The target is a helix-turn-helix domain-containing protein.

Target sequence: MSKEGAAGVSKTRTSFYRRLYLAHLIATGTDTVVAIMAATGMPRRTAQDTLSALAELDLLCEFEQTPGARHQQGHYRISDWGPINPAWVAAHIDQIRQTLGYP

Starting nanobody, numbered sequentially: EVQLQASGGGLVQAGGSLRLSCAASGRTVDDYQNAWFRQAPGKEREFVTAITRGRRHPSYTDSVKGRFTISRDNAKNTVYLEMNSLKPEDTAVYYCATKEDRLLVISRIISEYDYWGQGTQVTVSS

The predicted pose of the binder on its target:
């Protein structure tokens, strides 16, 4: 069942692109829920649901202590991209961002 | 509420093997992220391994990769740590722990884990 998102883009494509974009943000330094929300405007729940969905792509994400941080504050890291080519994602990141409607 | 009971520690010669068990009561181990941490004398407790709920993607600290294996037995509601090729630097008190696993993201941070077993001592002699 195809679900359409903004401007005729299917829900399947939008969901897939969101997961790729989130993984890219994490890998390039936007690696906390608050930072992801600030960069994309997505609600907290959407950020958390997208994080949980990375495992469906065999993307491995870990939560670890931020170097030098007090109170054991943490950040996300992509520990294994699985079948996803991060160079392809980076090369197409503007197309992915525009498809999702993010700033 | 979850209660955890760790067991299986002991004295073993270098190169040997042990299997640790962490029996849970209350909710099933498959609903949680399950982890093992260890604390050597004079050191802080450190992450050893964890596995997300539903038996997906385990993670290991670098010093134990290829030697240790985390697993679950849902019928016995028990988490295991199989330790092979043991080294004297593996000597520590081993703790099992669980946390809610909403995100399917392994946490290596001690304060993220809500429930802890009492430790079991592993001593590896040279």
């Amino acid at each position: 069942m195809s679900k359409e998102g903004a401007a005729g883009v299917s829900k399947t494509r939008t969901s897939f692109y969101r997961r790729l974009y989130l993984a890219h943000l994490i890998a390039t330094g936007t690696d906390t829920v608050v930072a992801i929300m600030a960069a994309t405007g997505m609600p907290r729940r959407t950020a958390q649901d997208t994080l949980s969905a990375l495992a469906e792509l065999d993307l491995l994400c870990e939560f670890e202590q931020t170097p030098g941080a007090r109170h054991q504050q943490g950040h996300y890291r992509i520990s294994d991209w699985g079948p996803i080519n991060p160079a392809w994602v980076a090369a197409h990141i503007d197309q992915i961002r525009q498809t999702l409607g993010y700033p | 509420e979850v209660q955890l009971q760790a067991s299986g520690g002991g004295l073993v010669q270098a190169g040997g093997s042990l299997r640790l068990s962490c029996a849970a009561s209350g909710r099933t181990v498959d609903d949680y992220q399950n982890a093992w941490f260890r604390q050597a004398p004079g050191k802080e407790r450190e992450f050893v391994t964890a596995i997300t709920r539903g038996r997906r993607h385990p993670s290991y600290t670098d010093s134990v990769k290829g030697r240790f294996t985390i697993s679950r037995d849902n019928a016995k509601n028990t988490v295991y740590l199989e330790m092979n090729s043991l080294k004297p630097e593996d000597t520590a008190v081993y703790y099992c722990a669980t946390k809610e696993d909403r995100l399917l993201v392994i946490s290596r941070i001690i304060s993220e884990y809500d429930y802890w077993g009492q430790g079991t001592q592993v001593t590896v002699s040279s």

All structures and outcomes here come from computed models of the complex, not from measurements.

## Variant 1

Problem: The starting nanobody is the first template. How does it fare with L104->P and S107->N in CDR3?

Solution: The variant comes out far behind in the prediction. L104 rests on target A55 and S107 on target F63, but the variant cannot be placed reliably. Proline may distort the loop, though neither swap is isolated.

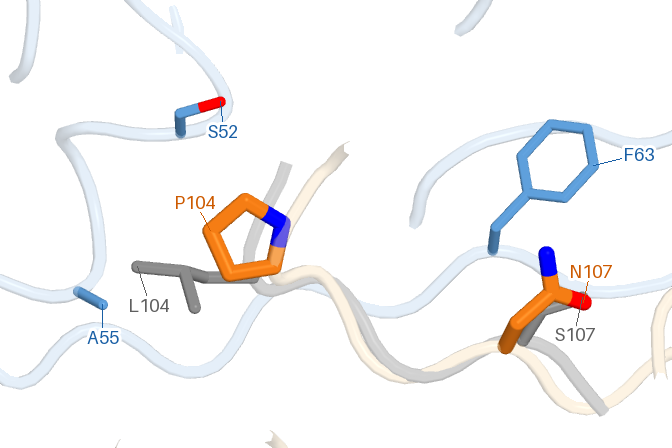
L104->P and S107->N near target S52, A55 and F63, with old side chains gray, new ones orange and target residues blue. Throughout, dashed lines are the polar contacts of just the one model drawn; the discussion ignores those that don't recur across predictions.

## Variant 2

Problem: What follows from S59->G in CDR2 and S107->G in CDR3?

Solution: The prediction puts this pair far behind, with no dependable pose. Glycine removes the hydroxyl that bonds to target E62 and the side chain against target F63, and may loosen both loops.

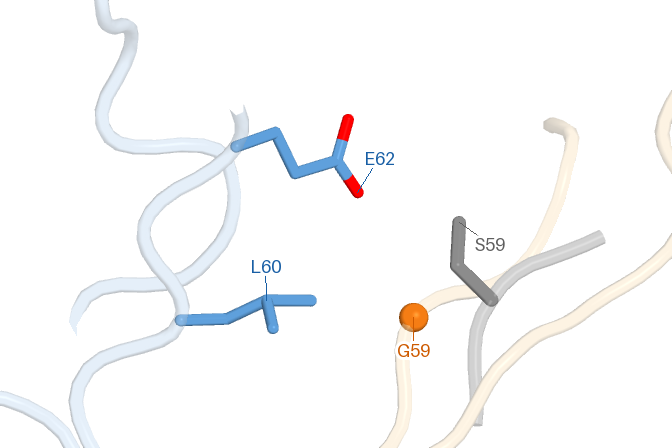
S59->G near target L60 and E62.

## Variant 3

Problem: How do R102->G and L104->A in CDR3 compare?

Solution: They fall far behind. In the template, R102 grazes target S52 and L104 covers target A55. The variant's placement is uncertain, so lost packing is only a possible cause.

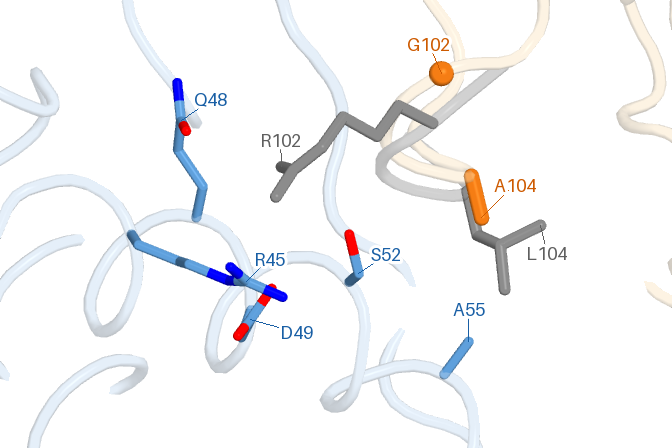
L104->A and R102->G near target Q48, S52 and A55.

## Variant 4

Problem: What happens with R56->F in CDR2 and S107->N in CDR3?

Solution: This variant comes out ahead and becomes the template. F56 loses arginine's light touch on target A55, N107 lies against target F63 as serine does, and binder E112 leaves F63. These contacts do not explain the gain, but tolerance of N107 points to proline as the trouble in variant 1.

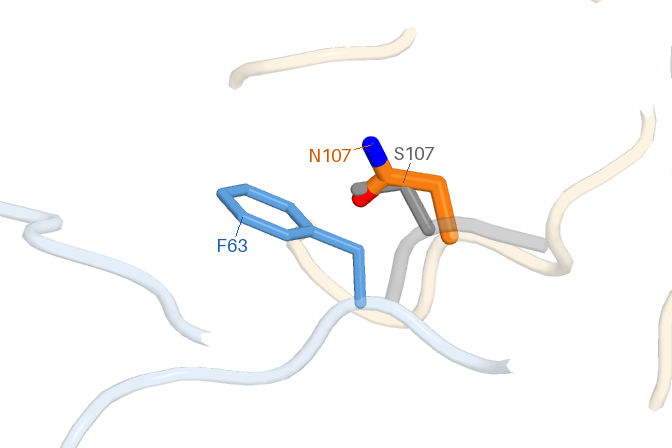
S107->N beside target F63.

## Variant 5

Problem: Where do L104->H and I106->H leave CDR3?

Solution: Far behind in the prediction, without a reliable pose. L104 meets target A55, while I106 lies on target E62 and forms backbone hydrogen bonds with target C61 and F63. Histidine may support this strand pairing less well than beta-branched isoleucine.

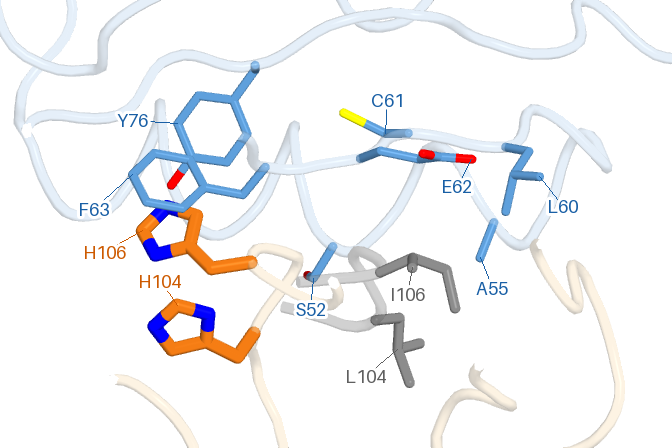
I106->H and L104->H, overlaid on the template's pose, near target A55, C61, E62 and F63.

## Variant 6

Problem: What do P58->T in CDR2 and I110->A in CDR3 do?

Solution: They come out ahead, and both join the template. Binder position 58 only brushes target L60 before and after, and 110 has no lasting contact either way. Any benefit may be indirect, through loop shape.

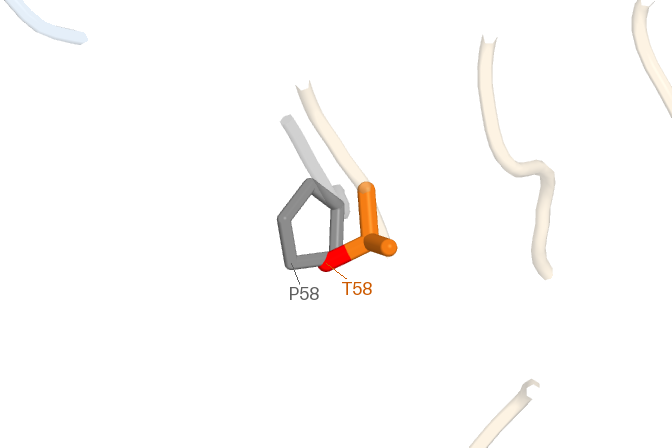
P58->T, with no target residue close enough to draw.

## Variant 7

Problem: How does CDR3 respond to R102->Y and R108->N?

Solution: The variant lands far behind. Binder position 102 still grazes target S52. N108 keeps the backbone bond to target F63 and the packing on target E64, but the salt bridge to target E62 becomes a neutral hydrogen bond. Losing a positive charge beside two glutamates is a plausible cost.

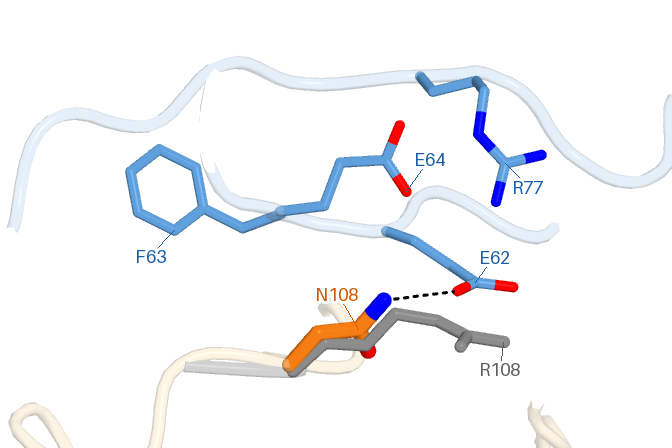
R108->N among target E62, F63, E64 and R77.

## Variant 8

Problem: What comes of R108->G and E112->Q in CDR3?

Solution: The result is far behind, with no trustworthy placement. E112 has no stable target contact, so suspicion falls on G108, which cannot bridge to target E62 and may slacken the backbone paired with target F63.

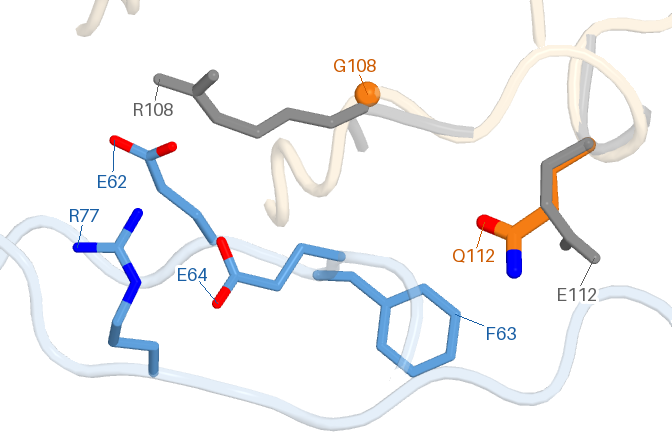
R108->G and E112->Q, overlaid on the template's pose, with target E62, F63, E64 and R77.

## Variant 9

Problem: What if F56->S in CDR2 accompanies R108->G?

Solution: This too comes out far behind, its pose unresolved. F56 only skims target A55, whereas R108 engages target E62, F63 and E64. The recurring loss of arginine is the likelier cause.

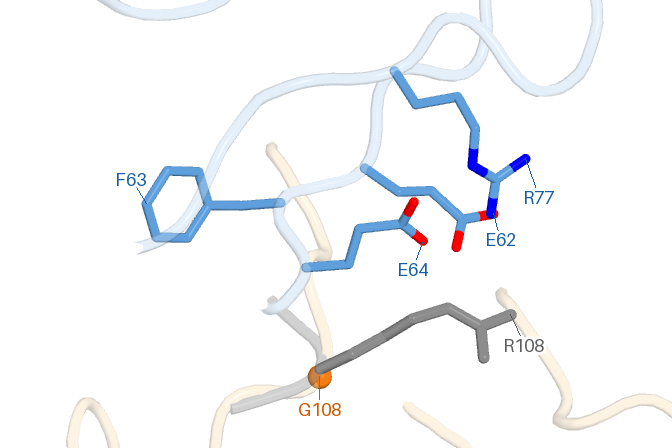
R108->G, overlaid on the template's pose, near target E62, F63, E64 and R77.

## Variant 10

Problem: How do H57->I in CDR2 and V105->W in CDR3 fare?

Solution: The prediction leaves them far behind and gives no firm pose. H57 touches target A55, D58 and L60 and hydrogen-bonds to the backbone of target L59, which an isoleucine side chain cannot do. V105 nestles among target C61, E62, F63 and Y76, where tryptophan is probably too large.

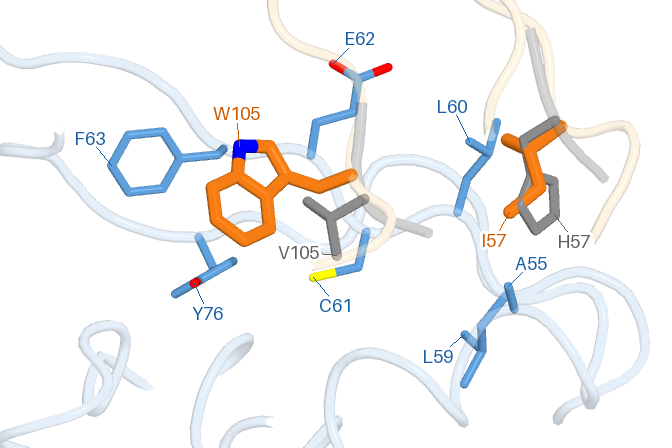
V105->W and H57->I near target L59, L60, C61, F63 and Y76.

## Variant 11

Problem: What is the effect of L103->I and R108->P in CDR3?

Solution: The variant drops far behind and cannot be positioned with confidence. Isoleucine may alter L103's fit against target Q48 and Y76. Proline removes the charge facing target E62 and lacks the backbone NH used in strand pairing.

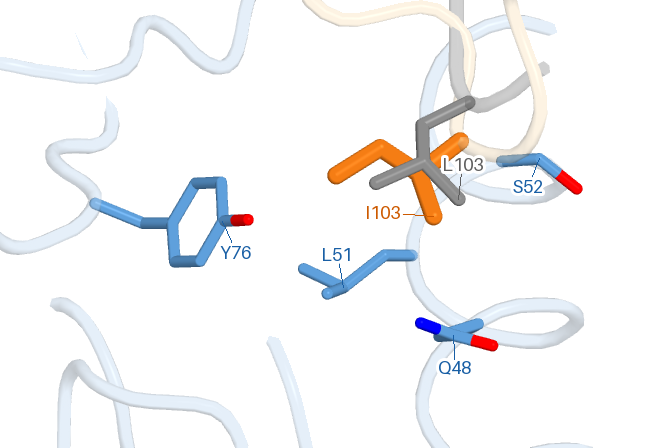
L103->I near target Q48, L51, S52 and Y76.

## Variant 12

Problem: Where do L104->K and E112->Q in CDR3 land?

Solution: About level with the template, which stays. Leucine's packing on target A55 gives way to lysine's glancing contact with target S52 and A55, and Q112 just reaches target F63 and Q72. Neither original side chain seems essential.

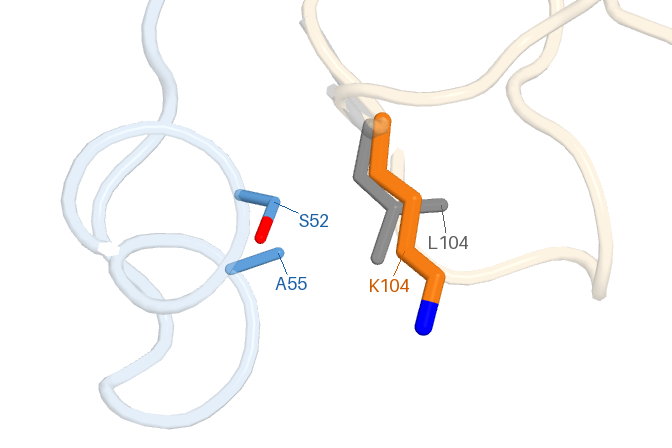
L104->K near target S52 and A55.

## Variant 13

Problem: What do L103->Y and S111->Y bring to CDR3?

Solution: They put the variant far behind. Y103 stays on target Q48, adds a hydrogen bond to it, and trades target Y76 for S52. Y111 still touches target Q72 but loses serine's hydrogen bond there. The new bond apparently cannot offset the lost contacts or the added bulk.

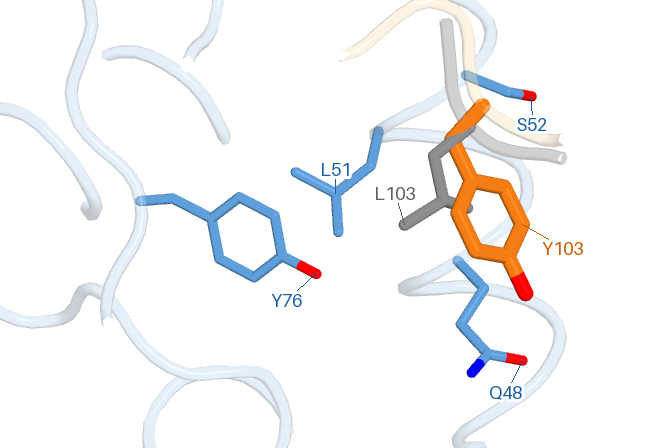
L103->Y near target Q48, L51, S52 and Y76.

## Variant 14

Problem: How does the template take S59->A in CDR2 and V105->E in CDR3?

Solution: The variant comes out far behind, lacking a credible pose. Alanine cannot keep serine's hydrogen bond to target E62. Glutamate would bring a negative charge into valine's largely nonpolar site beside that same acidic residue, which is probably unfavorable.

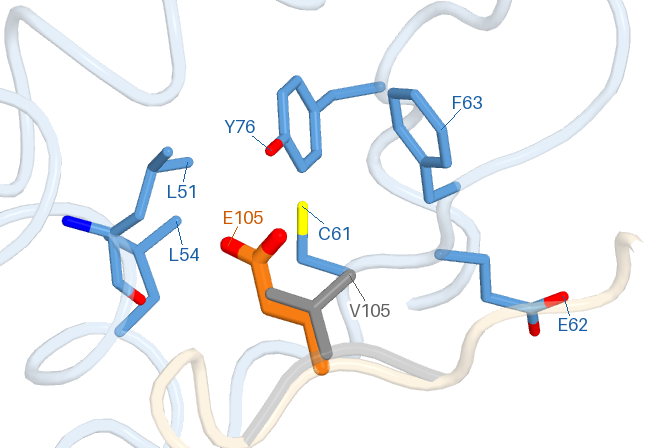
V105->E, overlaid on the template's pose, among target C61, E62, F63 and Y76.

## Variant 15

Problem: What results from V105->I and I109->V in CDR3?

Solution: This pair comes out behind. V109 keeps the contacts with target F63, E64 and Q65, while I105 gains target L51 but loses F63. Binder I106 also loses its backbone bond to target C61, and binder H57 leaves target A55 and D58. One extra carbon at 105 may nudge the loop out of position.

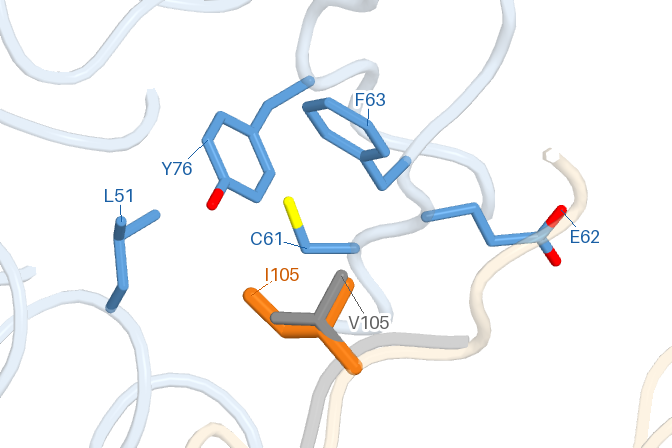
V105->I among target L51, C61, E62, F63 and Y76.

## Variant 16

Problem: How about H57->I in CDR2 with I106->R in CDR3?

Solution: It finishes far behind, and no pose is convincing. Isoleucine cannot supply H57's hydrogen bond to the target L59 backbone, and arginine may disturb I106's pairing with target C61 and F63. Either could be responsible.

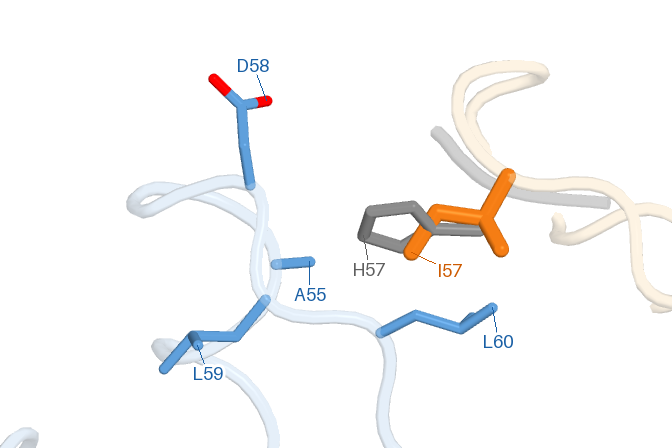
H57->I, overlaid on the template's pose, near target A55, D58, L59 and L60.

## Variant 17

Problem: What follows from T52->L in CDR2 and K99->L in CDR3?

Solution: The variant comes out ahead in the prediction and becomes the template. Neither old residue holds a target contact, nor does L99, but L52 now leans on target L60. Binder I106 also reaches L60, and binder H57 hydrogen-bonds to target D58. Meanwhile, binder H57 and L104 leave target A55, and binder L103 leaves target Y76. Hydrophobic cover for L60 may explain the gain, although L99 could contribute.

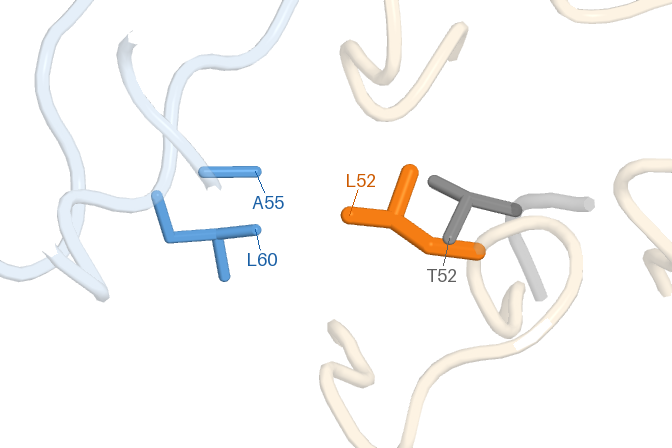
T52->L near target A55 and L60.

## Variant 18

Problem: How do R55->H in CDR2 and V105->H in CDR3 compare?

Solution: They trail far behind. R55's packing on target A55 dwindles to a graze, H105 keeps target C61, F63 and Y76 but loses E62, and binder L52 slips off target L60. A polar ring probably fits valine's site poorly.

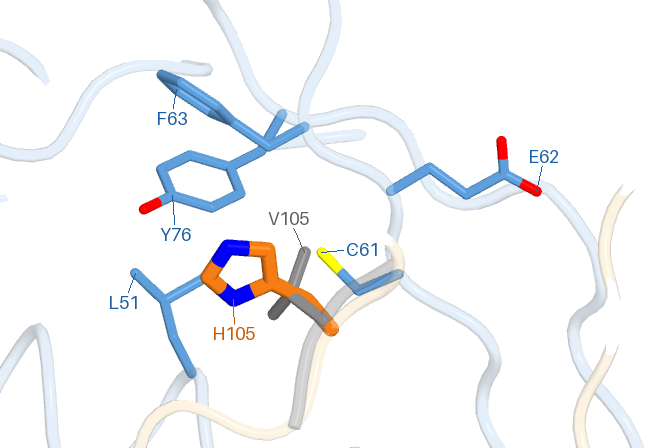
V105->H among target C61, E62, F63 and Y76.

## Variant 19

Problem: What happens with S59->N in CDR2 and V105->M in CDR3?

Solution: The prediction places the variant far behind, with no settled pose. Asparagine may miss serine's hydrogen bond to target E62, and methionine, though hydrophobic, may be too long for the site by target F63 and Y76.

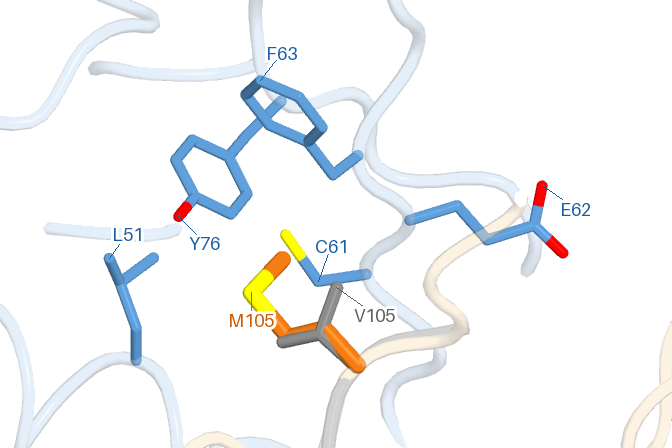
V105->M among target C61, E62, F63 and Y76.

## What the predictions favor

The best design is variant 17, far ahead of the start in the prediction and with a confidently modelled interface. It carries T52->L, R56->F, P58->T, K99->L, S107->N and I110->A.

Final sequence: EVQLQASGGGLVQAGGSLRLSCAASGRTVDDYQNAWFRQAPGKEREFVTAILRGRFHTSYTDSVKGRFTISRDNAKNTVYLEMNSLKPEDTAVYYCATLEDRLLVINRIASEYDYWGQGTQVTVSS

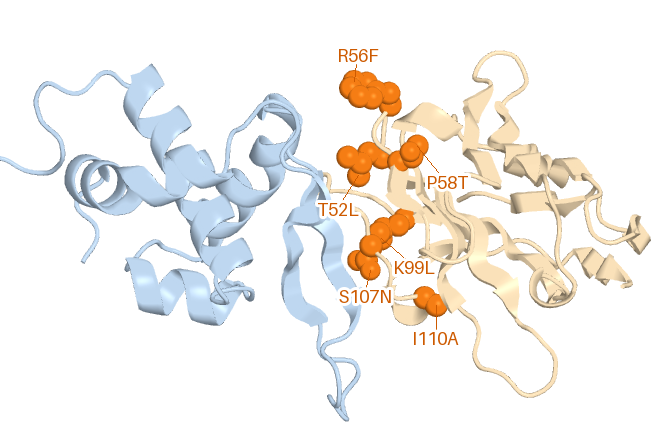
The final complex, target pale blue and binder pale orange, with side chains changed from the start as orange spheres.

The predictions favor a CDR3 that pairs with the target's strand, through backbone bonds from binder I106 to target C61 and F63 and from binder R108 to F63. Since swaps come in pairs, individual preferences are inferred. Binder position 105 appears to need a small, branched hydrophobic side chain, as every variant replacing valine falls behind. Position 108 favors arginine's salt bridge to target E62, despite nearby target R77. Binder L103 packs against target Q48, and binder N107 and I109 against target F63.

In CDR2, the models favor hydrophobic L52 on target L60, R55 against target A55, and hydrogen bonds from H57 and S59 to target D58 and E62, respectively. They disfavor glycine or proline in the contacting stretch of CDR3, extra bulk or charge at 105, and loss of the binder's two polar partners for target E62.